# Exploring a minibinder for a DksA/TraR-type zinc finger protein

The target is a DksA/TraR C4-type zinc finger domain-containing protein from Actinomycetes.

Target sequence: MATRTARTATSEDIWSEDELAEVRERLLHEVDELNADIARAEAQLASGDVSQGAGDDPADAGAKTYEREREIALTLNARELLAQNERAIARVDAGTYGECESCHKPIGKERLLAFPRATLCVACKQREERR

Starting binder, 92 residues: DDEEYEDFEEFKRWVRRDIEEEFEQQRRRFEARFGPEVAEEFFEEFREAIEELIEILISSDDREVIKRVLRLFYDLQREFEREMERLERERQ

This is the structural model for those sequences.
């Protein structure tokens, strides 16, 4: 037989259950913080603190419109991060967290510690952006 | 993987880009929470550390140094998170 066993991954590429639990807790903490950020921003938009000023001159109305648009953009960014964190948690639960979604090789533990929402190894990320 | 990188310098540029994007993302989130003046003052403390990490990354010829840089960046992110939580408690 040419081969009898699958290649054994090194310990550097294997995530222990304790390591995955720690990553999961970090991601959940981030989800909680992002939800709080979104709730705070939506309350400010509803209260009118960043809305138009009643009876103000045009310069004041323009400044408040800019602040409202900026707050909306920041809220959309927080929702995008929330979705990325939730996707990462789902990958932990599915047992695929450390696996590149493109080439299926390990992403690298240090990369995932630094960028816990990463779904691609550096090589595959580079390859997609060259297209 | 690393075998597809003909140029280790290009690999380092992508790692640098990831670090810069993550740092900028955290800055935007912090600014949304605390306002631009507090954000500017707070991030000055971390900007120099990030610049030092990037310098180490750029000047390195060794893949093990890259892992070290990523670990240090993770440590800085954890420190950033703790300081942000402390500020949140003070302002609540």
């Amino acid at each position: 037989m040419a081969t009898r066993t699958a290649r054994t991954a090194t310990s550097e590429d294997i995530w222990s259950e304790d390591e995955l639990a720690e990553v999961r807790e970090r991601l959940l903490h981030e989800v909680d913080e992002l939800n709080a950020d979104i709730a705070r921003a939506e309350a400010q938009l509803a209260s009118g603190d960043v809305s138009q000023g009643a009876g103000d001159d045009p310069a004041d109305a323009g400044a408040k419109t800019y602040e409202r648009e900026r707050e909306i953009a920041l809220t959309l960014n927080a929702r995008e991060l929330l979705a990325q964190n939730e996707r990462a948690i789902a990958r932990v639960d599915a047992g695929t967290y450390g696996e590149c979604e493109s080439c299926h090789k390990p992403i690298g533990k240090e990369r995932l510690l630094a960028f816990p929402r990463a779904t691609l190894c550096v090589a595959c990320k580079q390859r997609e952006e060259r297209r | 993987d690393d075998e597809e990188y003909e140029d280790f310098e290009e690999f380092k540029r992508w790692v640098r880009r990831d670090i810069e994007e993550e740092f900028e993302q955290q800055r935007r989130r912090f600014e949304a929470r605390f306002g631009p003046e507090v954000a500017e003052e707070f991030f000055e403390e971390f900007r120099e550390a990030i610049e030092e990490l990037i310098e180490i990354l750029i000047s390195s010829d060794d893949r093990e140094v890259i892992k070290r840089v990523l670990r240090l960046f993770y440590d800085l992110q954890r420190e950033f998170e703790r300081e942000m939580e402390r500020l949140e408690r003070e302002r609540q």

The site on the target is mostly helical. It includes an acidic stretch (Glu30, Glu33, Asp37), exposed hydrophobic side chains (Leu74, Leu81, Phe115, Val122) and a basic group (Arg111, Arg117, Lys125). The binder faces it mainly with helices 1 and 3.

Every structure and every effect on binding described here is computed rather than measured. Each variant makes its swaps in the running best, initially the starting binder, and is compared with it.

## 1. p.Tyr5Glu and p.Arg33Ala

Do these swaps leave binding unchanged?

Result: No, predicted binding drops sharply. The binder's Tyr5, in a loop, lies against target Val122 and Ala123 and hydrogen-bonds to the latter's backbone, whereas glutamate finds no lasting partner. On helix 1, alanine gives up the arginine's salt bridges to target Glu33 and Asp37 and only grazes target Arg40. Either loss could matter.

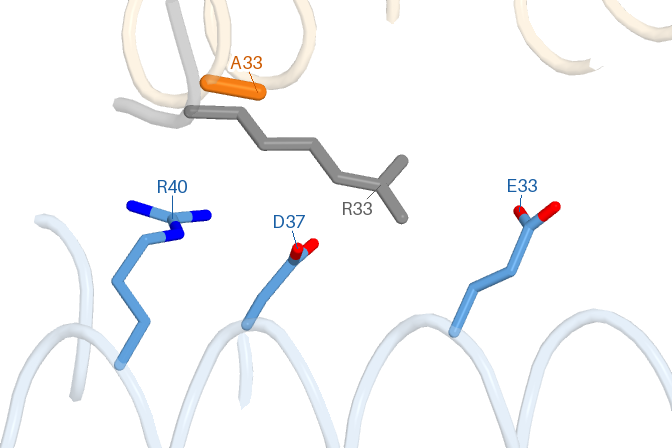
The p.Arg33Ala swap near target Glu33, Asp37 and Arg40, with the old side chain gray, the new one orange and target residues blue. Throughout, dashed lines are the polar contacts of just the one model drawn; the text goes by what most predictions agree on, which may be fewer bonds.

## 2. p.Glu10Arg and p.Lys67Arg

Could this pair cost the binder some of its grip?

Result: Yes, the modelled grip loosens. Reversing the charge at position 10, on helix 1, removes a salt bridge to target Arg130 and a hydrogen bond to target Gln126. On helix 3, Arg67 pairs with target Glu110, whereas the lysine pairs with target Glu12. Placing a positive charge near target Arg130 may be the costlier change.

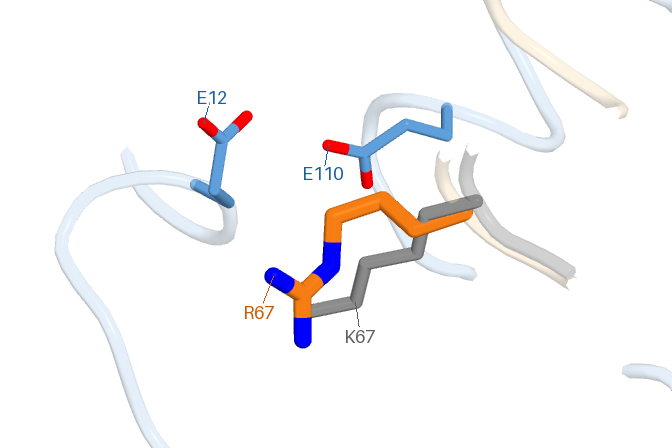
The p.Lys67Arg swap with target Glu12 and Glu110.

## 3. p.Gln25Glu and p.Arg29Trp

How would you describe their impact on binding?

Result: Strongly negative, by prediction. Both sit on helix 1. Glu25 trades a hydrogen bond to target Asn77 for a salt bridge to target Arg117. Trp29 touches target Leu34 and hydrogen-bonds to target Asp37, but the arginine's bridge to target Glu30 disappears. This acidic region probably prefers a positive partner.

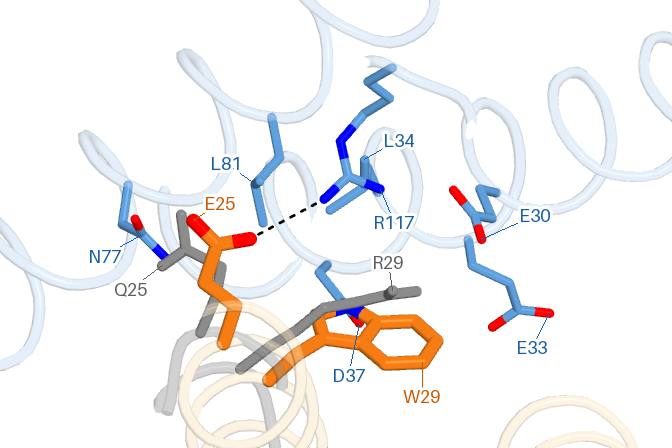
The p.Arg29Trp and p.Gln25Glu swaps among target Glu30, Leu34, Asp37, Asn77, Leu81 and Arg117.

## 4. p.Tyr5Asn and p.Gln25Glu

Is complex formation favoured or disfavoured by these swaps?

Result: Disfavoured, in the model. The binder's Asn5 keeps none of the tyrosine's hold on target Val122 and Ala123. Glu25 this time retains the hydrogen bond to target Asn77 but leaves target Leu81. Reduced hydrophobic contact at either position could explain the decline.

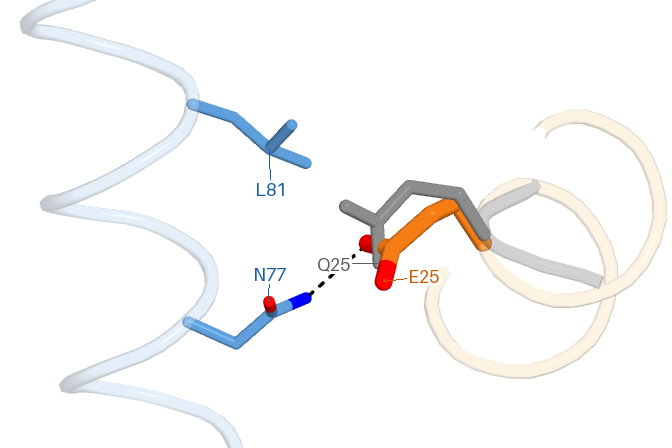
The p.Gln25Glu swap beside target Asn77 and Leu81.

## 5. p.Asp2Ser and p.Met84Arg

Is the interaction likely to be reinforced by this pair?

Result: Yes, it is predicted to be reinforced, and this variant becomes the running best. Binder position 2, in a loop, stays clear of the target. On helix 3, Arg84 just brushes target His29, where methionine has no stable contact. These contacts explain little, though both swaps make the binder less negative, which may suit the target's acidic stretch.

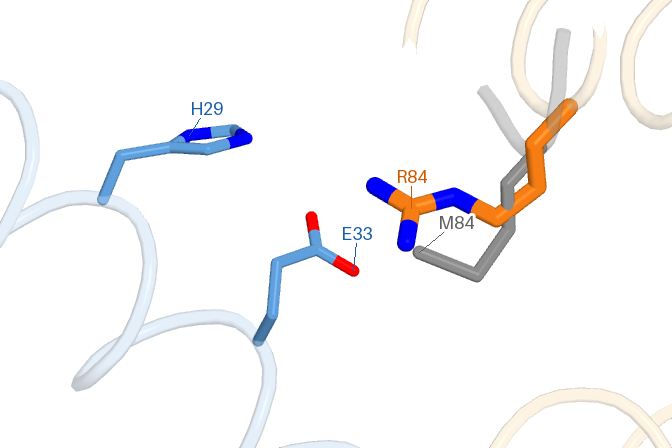
The p.Met84Arg swap near target His29 and Glu33.

## 6. p.Glu22Asp and p.Arg29Ile

Were the binder to carry these swaps, how would it fare?

Result: Likely worse than the running best. On helix 1, the shorter Asp22 preserves the contact with target Phe115 and the salt bridge to target Arg117. Ile29 touches target Leu81 but abandons the arginine's bridges to target Glu30 and Asp37. As with tryptophan, losing the charge at position 29 is the probable cause, though neither swap there is tested alone.

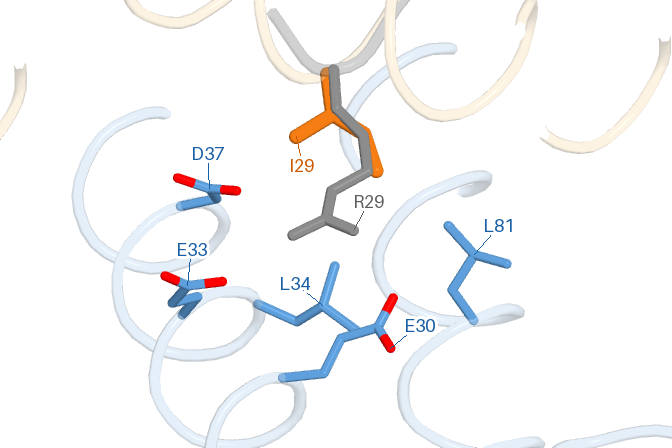
The p.Arg29Ile swap with target Glu30, Glu33, Leu34, Asp37 and Leu81.

## 7. p.Phe11Tyr and p.Ala32Leu

Does binding stay the same with this pair?

Result: No, predicted binding goes up, making this the running best. On helix 1, Tyr11 rests against target Val122 just as phenylalanine does. Leu32 keeps the alanine's contact with target Leu74 and also reaches target Asp37, while the binder's Arg28 settles against that same leucine. Fuller packing here plausibly helps, but the tyrosine may contribute too.

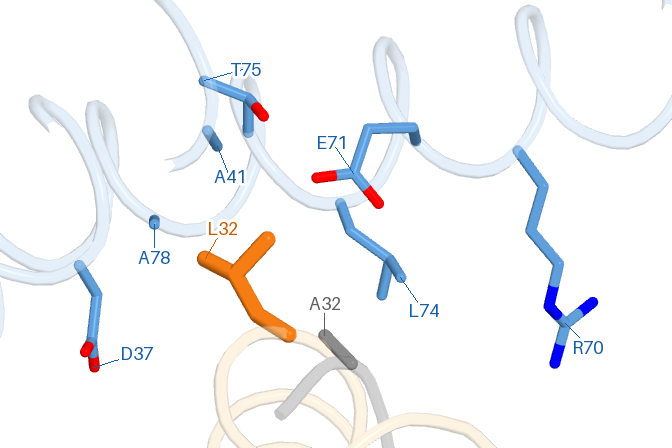
The p.Ala32Leu swap amid target Asp37, Ala41, Arg70, Leu74 and Ala78.

## 8. p.Tyr11Lys and p.Arg33Trp

Could these swaps weaken the binder's hold?

Result: Yes, the computed hold is far weaker. The binder's Lys11 still touches target Val122, but substitutes a charged chain for an aromatic ring. Trp33 spreads over target Ala36, Asp37 and Arg40 without the arginine's salt bridges. This echoes the alanine variant, suggesting that bulk cannot replace charge at position 33.

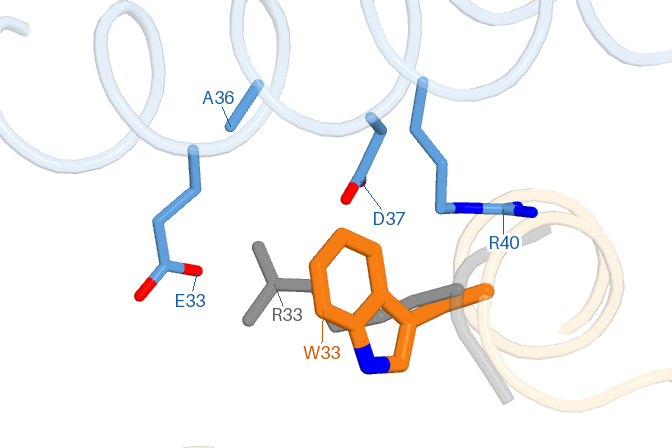
The p.Arg33Trp swap against target Glu33, Ala36, Asp37 and Arg40.

## 9. p.Trp14Gln and p.Ile19Met

What impact do these swaps have on binding?

Result: Negligible, most likely, so the running best stands. On helix 1, Gln14 maintains the tryptophan's contacts with target Val122, Lys125 and Gln126, and hydrogen-bonds to target Glu129. Met19 meets target Phe115 more fully than isoleucine does. The large ring seems dispensable, unless the methionine compensates.

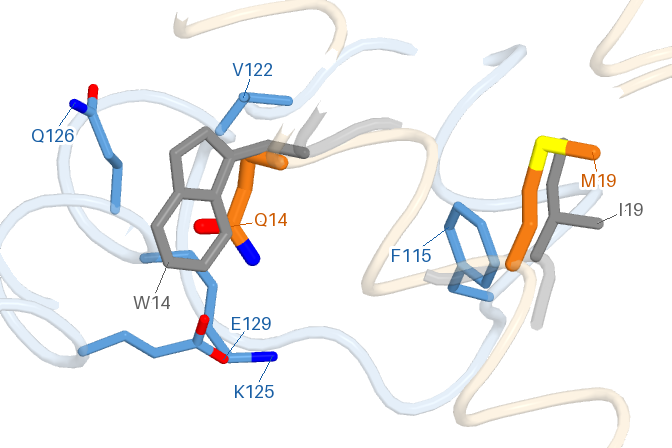
The p.Trp14Gln and p.Ile19Met swaps with target Phe115, Val122, Lys125, Gln126 and Glu129.

## 10. p.Glu21Asp and p.Arg28Met

Does this pair favour or disfavour complex formation?

Result: Neither; predicted formation is about the same. On helix 1, the shorter Asp21 loses the salt bridge to target Lys125. Met28 stays against target Leu74 and touches target Asn77 without the arginine's hydrogen bond. Neither polar link appears essential.

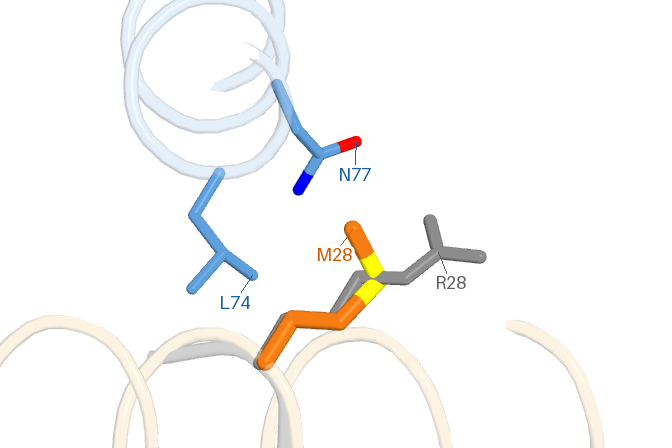
The p.Arg28Met swap beside target Leu74 and Asn77.

## 11. p.Trp14Val and p.Arg84Lys

Are these swaps likely to strengthen the interaction?

Result: No, it is likely left as is. The binder's Val14 still reaches target Val122, Lys125 and Gln126, though not Glu129. In the running best, Arg84 now bridges to target Glu30 and Glu33, and lysine keeps the link to Glu33. Retaining a positive charge there may be enough.

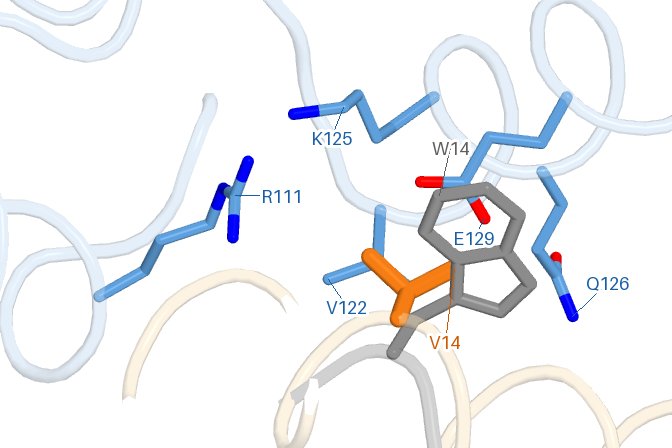
The p.Trp14Val swap near target Arg111, Val122, Lys125, Gln126 and Glu129.

## 12. p.Glu4Gln and p.Tyr5Glu

How would a binder carrying this pair compare with the running best?

Result: Likely on par. Neither loop position holds the target steadily, before or after. The binder's Tyr5 has already lost the contacts it makes in the starting design, which may be why replacing it now costs little.

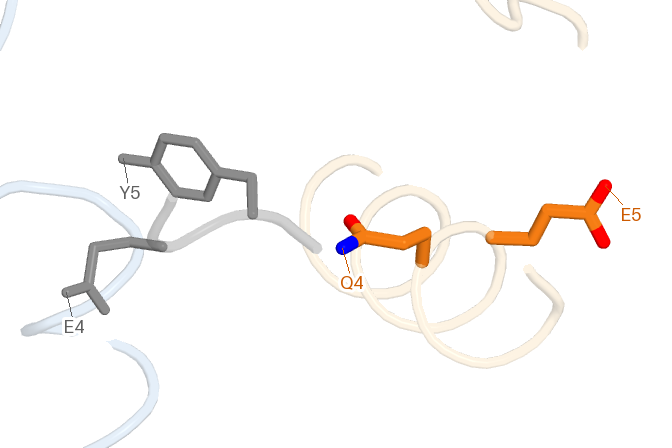
The p.Glu4Gln and p.Tyr5Glu swaps, with the old binder overlaid on the new pose and no target residue close enough to draw.

## 13. p.Tyr5Glu and p.Arg28Leu

Is binding unchanged by these swaps?

Result: Yes, essentially unchanged in the prediction. Binder position 5 again has no lasting partner. Leu28 gives up the hydrogen bond to target Asn77 but still covers target Leu74. Arginine, methionine and leucine all offer a nonpolar stretch of side chain, which may be all this spot needs.

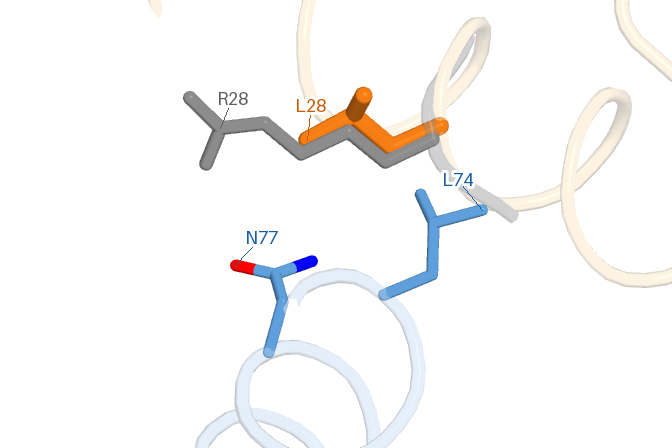
The p.Arg28Leu swap with target Leu74 and Asn77.

## 14. p.Trp14His and p.Asp18Phe

Might this pair cost the binder some grip?

Result: Yes, the predicted grip loosens greatly. The binder's His14 hydrogen-bonds to target Arg111 and touches Lys125, but leaves Val122, Gln126 and Glu129. On helix 1, Phe18 lies against target Ala114 and Phe115, forfeiting the aspartate's salt bridges to target Arg111 and Lys125. The binder shifts, and its hydrogen bonds to target Asn77 disappear. Since position 14 tolerates other replacements, losing Asp18 is the likelier cause, though histidine cannot be cleared.

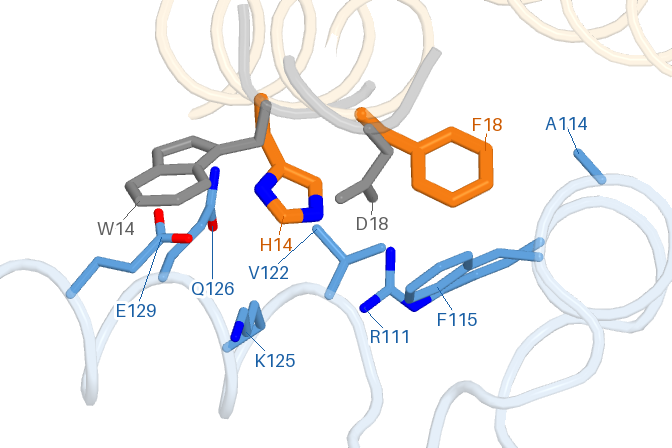
The p.Trp14His and p.Asp18Phe swaps among target Arg111, Ala114, Phe115, Val122, Lys125, Gln126 and Glu129.

## 15. p.Glu10Leu and p.Gln77Glu

How would you describe the effect of these swaps?

Result: Most likely negligible. The binder's Leu10 still touches target Gln126 but loses the hydrogen bond to it and the salt bridge to target Arg130. On helix 3, Glu77 rests against target Ala114 without the glutamine's bond to its backbone. Because these links seem expendable, variant 2 may have suffered from the reversed charge or from p.Lys67Arg.

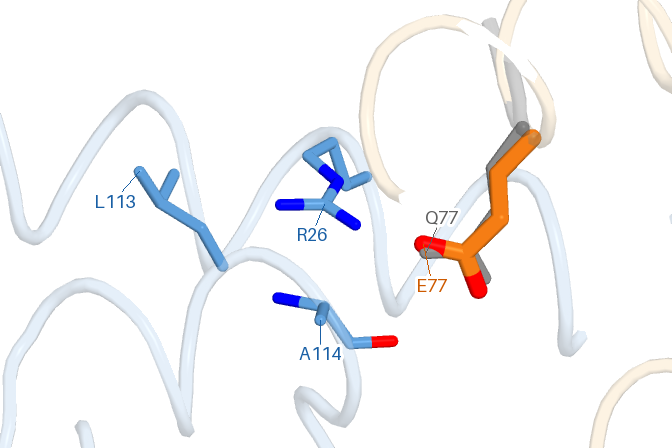
The p.Gln77Glu swap near target Arg26, Leu113 and Ala114.

## 16. p.Arg33Lys and p.Gln77Lys

Is forming the complex made easier or harder by this pair?

Result: Neither, according to the model. The binder's Lys33 preserves the salt bridges to target Glu33 and Asp37, and its Lys77 still hydrogen-bonds to the backbone of target Ala114. Set beside the alanine and tryptophan variants, this suggests that position 33 needs a positive charge rather than arginine specifically.

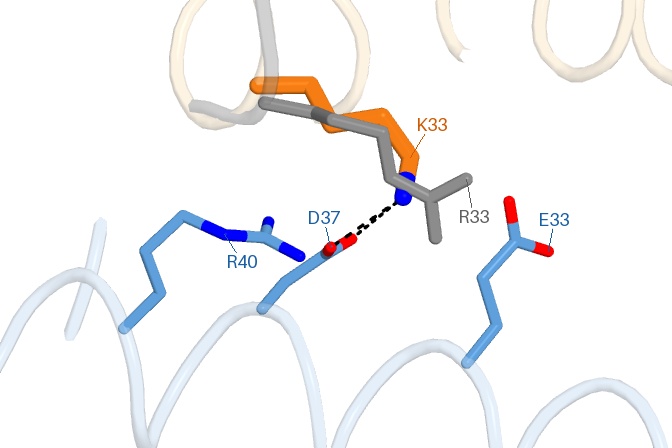
The p.Arg33Lys swap with target Glu33, Asp37 and Arg40.

## 17. p.Glu4Asp and p.Tyr5Arg

Are these swaps likely to reinforce the interaction?

Result: No, it is predicted to stay much as it is. Old and new side chains alike lack a stable target contact, so this binder loop appears indifferent to charge at position 5.

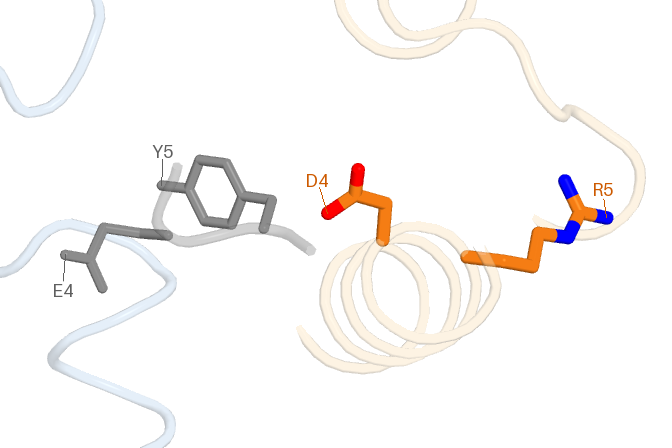
The p.Glu4Asp and p.Tyr5Arg swaps, with the old binder overlaid on the new pose and no target residue within drawing range.

## The overall best design

Variant 7 is the overall best, carrying p.Asp2Ser, p.Phe11Tyr, p.Ala32Leu and p.Met84Arg. It is predicted to bind far better than the starting binder, and its interface is modelled with confidence.

Final sequence: DSEEYEDFEEYKRWVRRDIEEEFEQQRRRFELRFGPEVAEEFFEEFREAIEELIEILISSDDREVIKRVLRLFYDLQREFERERERLERERQ

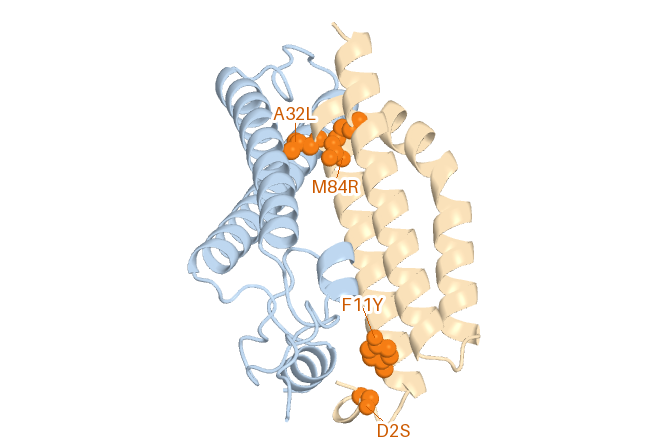
The whole final complex, with the target pale blue, the binder pale orange and side chains that differ from the start as orange spheres.

## What does this target want from a binder?

The predictions favour matching charges, although every swap is tested in a pair, so single-position lessons are inferences. Binder positions 29, 33 and 84 should be positive, facing target Glu30, Glu33 and Asp37; lysine can serve at 33 and 84. The binder's Asp18 is best kept opposite target Arg111 and Lys125, along with an acid at 22 for target Arg117.

They also favour nonpolar contact: leucine at binder position 32 and a long or hydrophobic side chain at 28 over target Leu74, and an aromatic ring at 11 against target Val122. The binder's Leu70 and Phe73 cover target Phe115, and its Tyr74 meets target Leu113, but these go untested. In the final design, binder positions 4, 5, 14, 21 and 77 accept some variation.

Above all, the predictions argue against trading the charges at binder positions 18, 29 or 33 for hydrophobic side chains. Arginine at 10, lysine at 11 and glutamate at 25 also deserve caution, since they appear only in variants predicted to bind less well.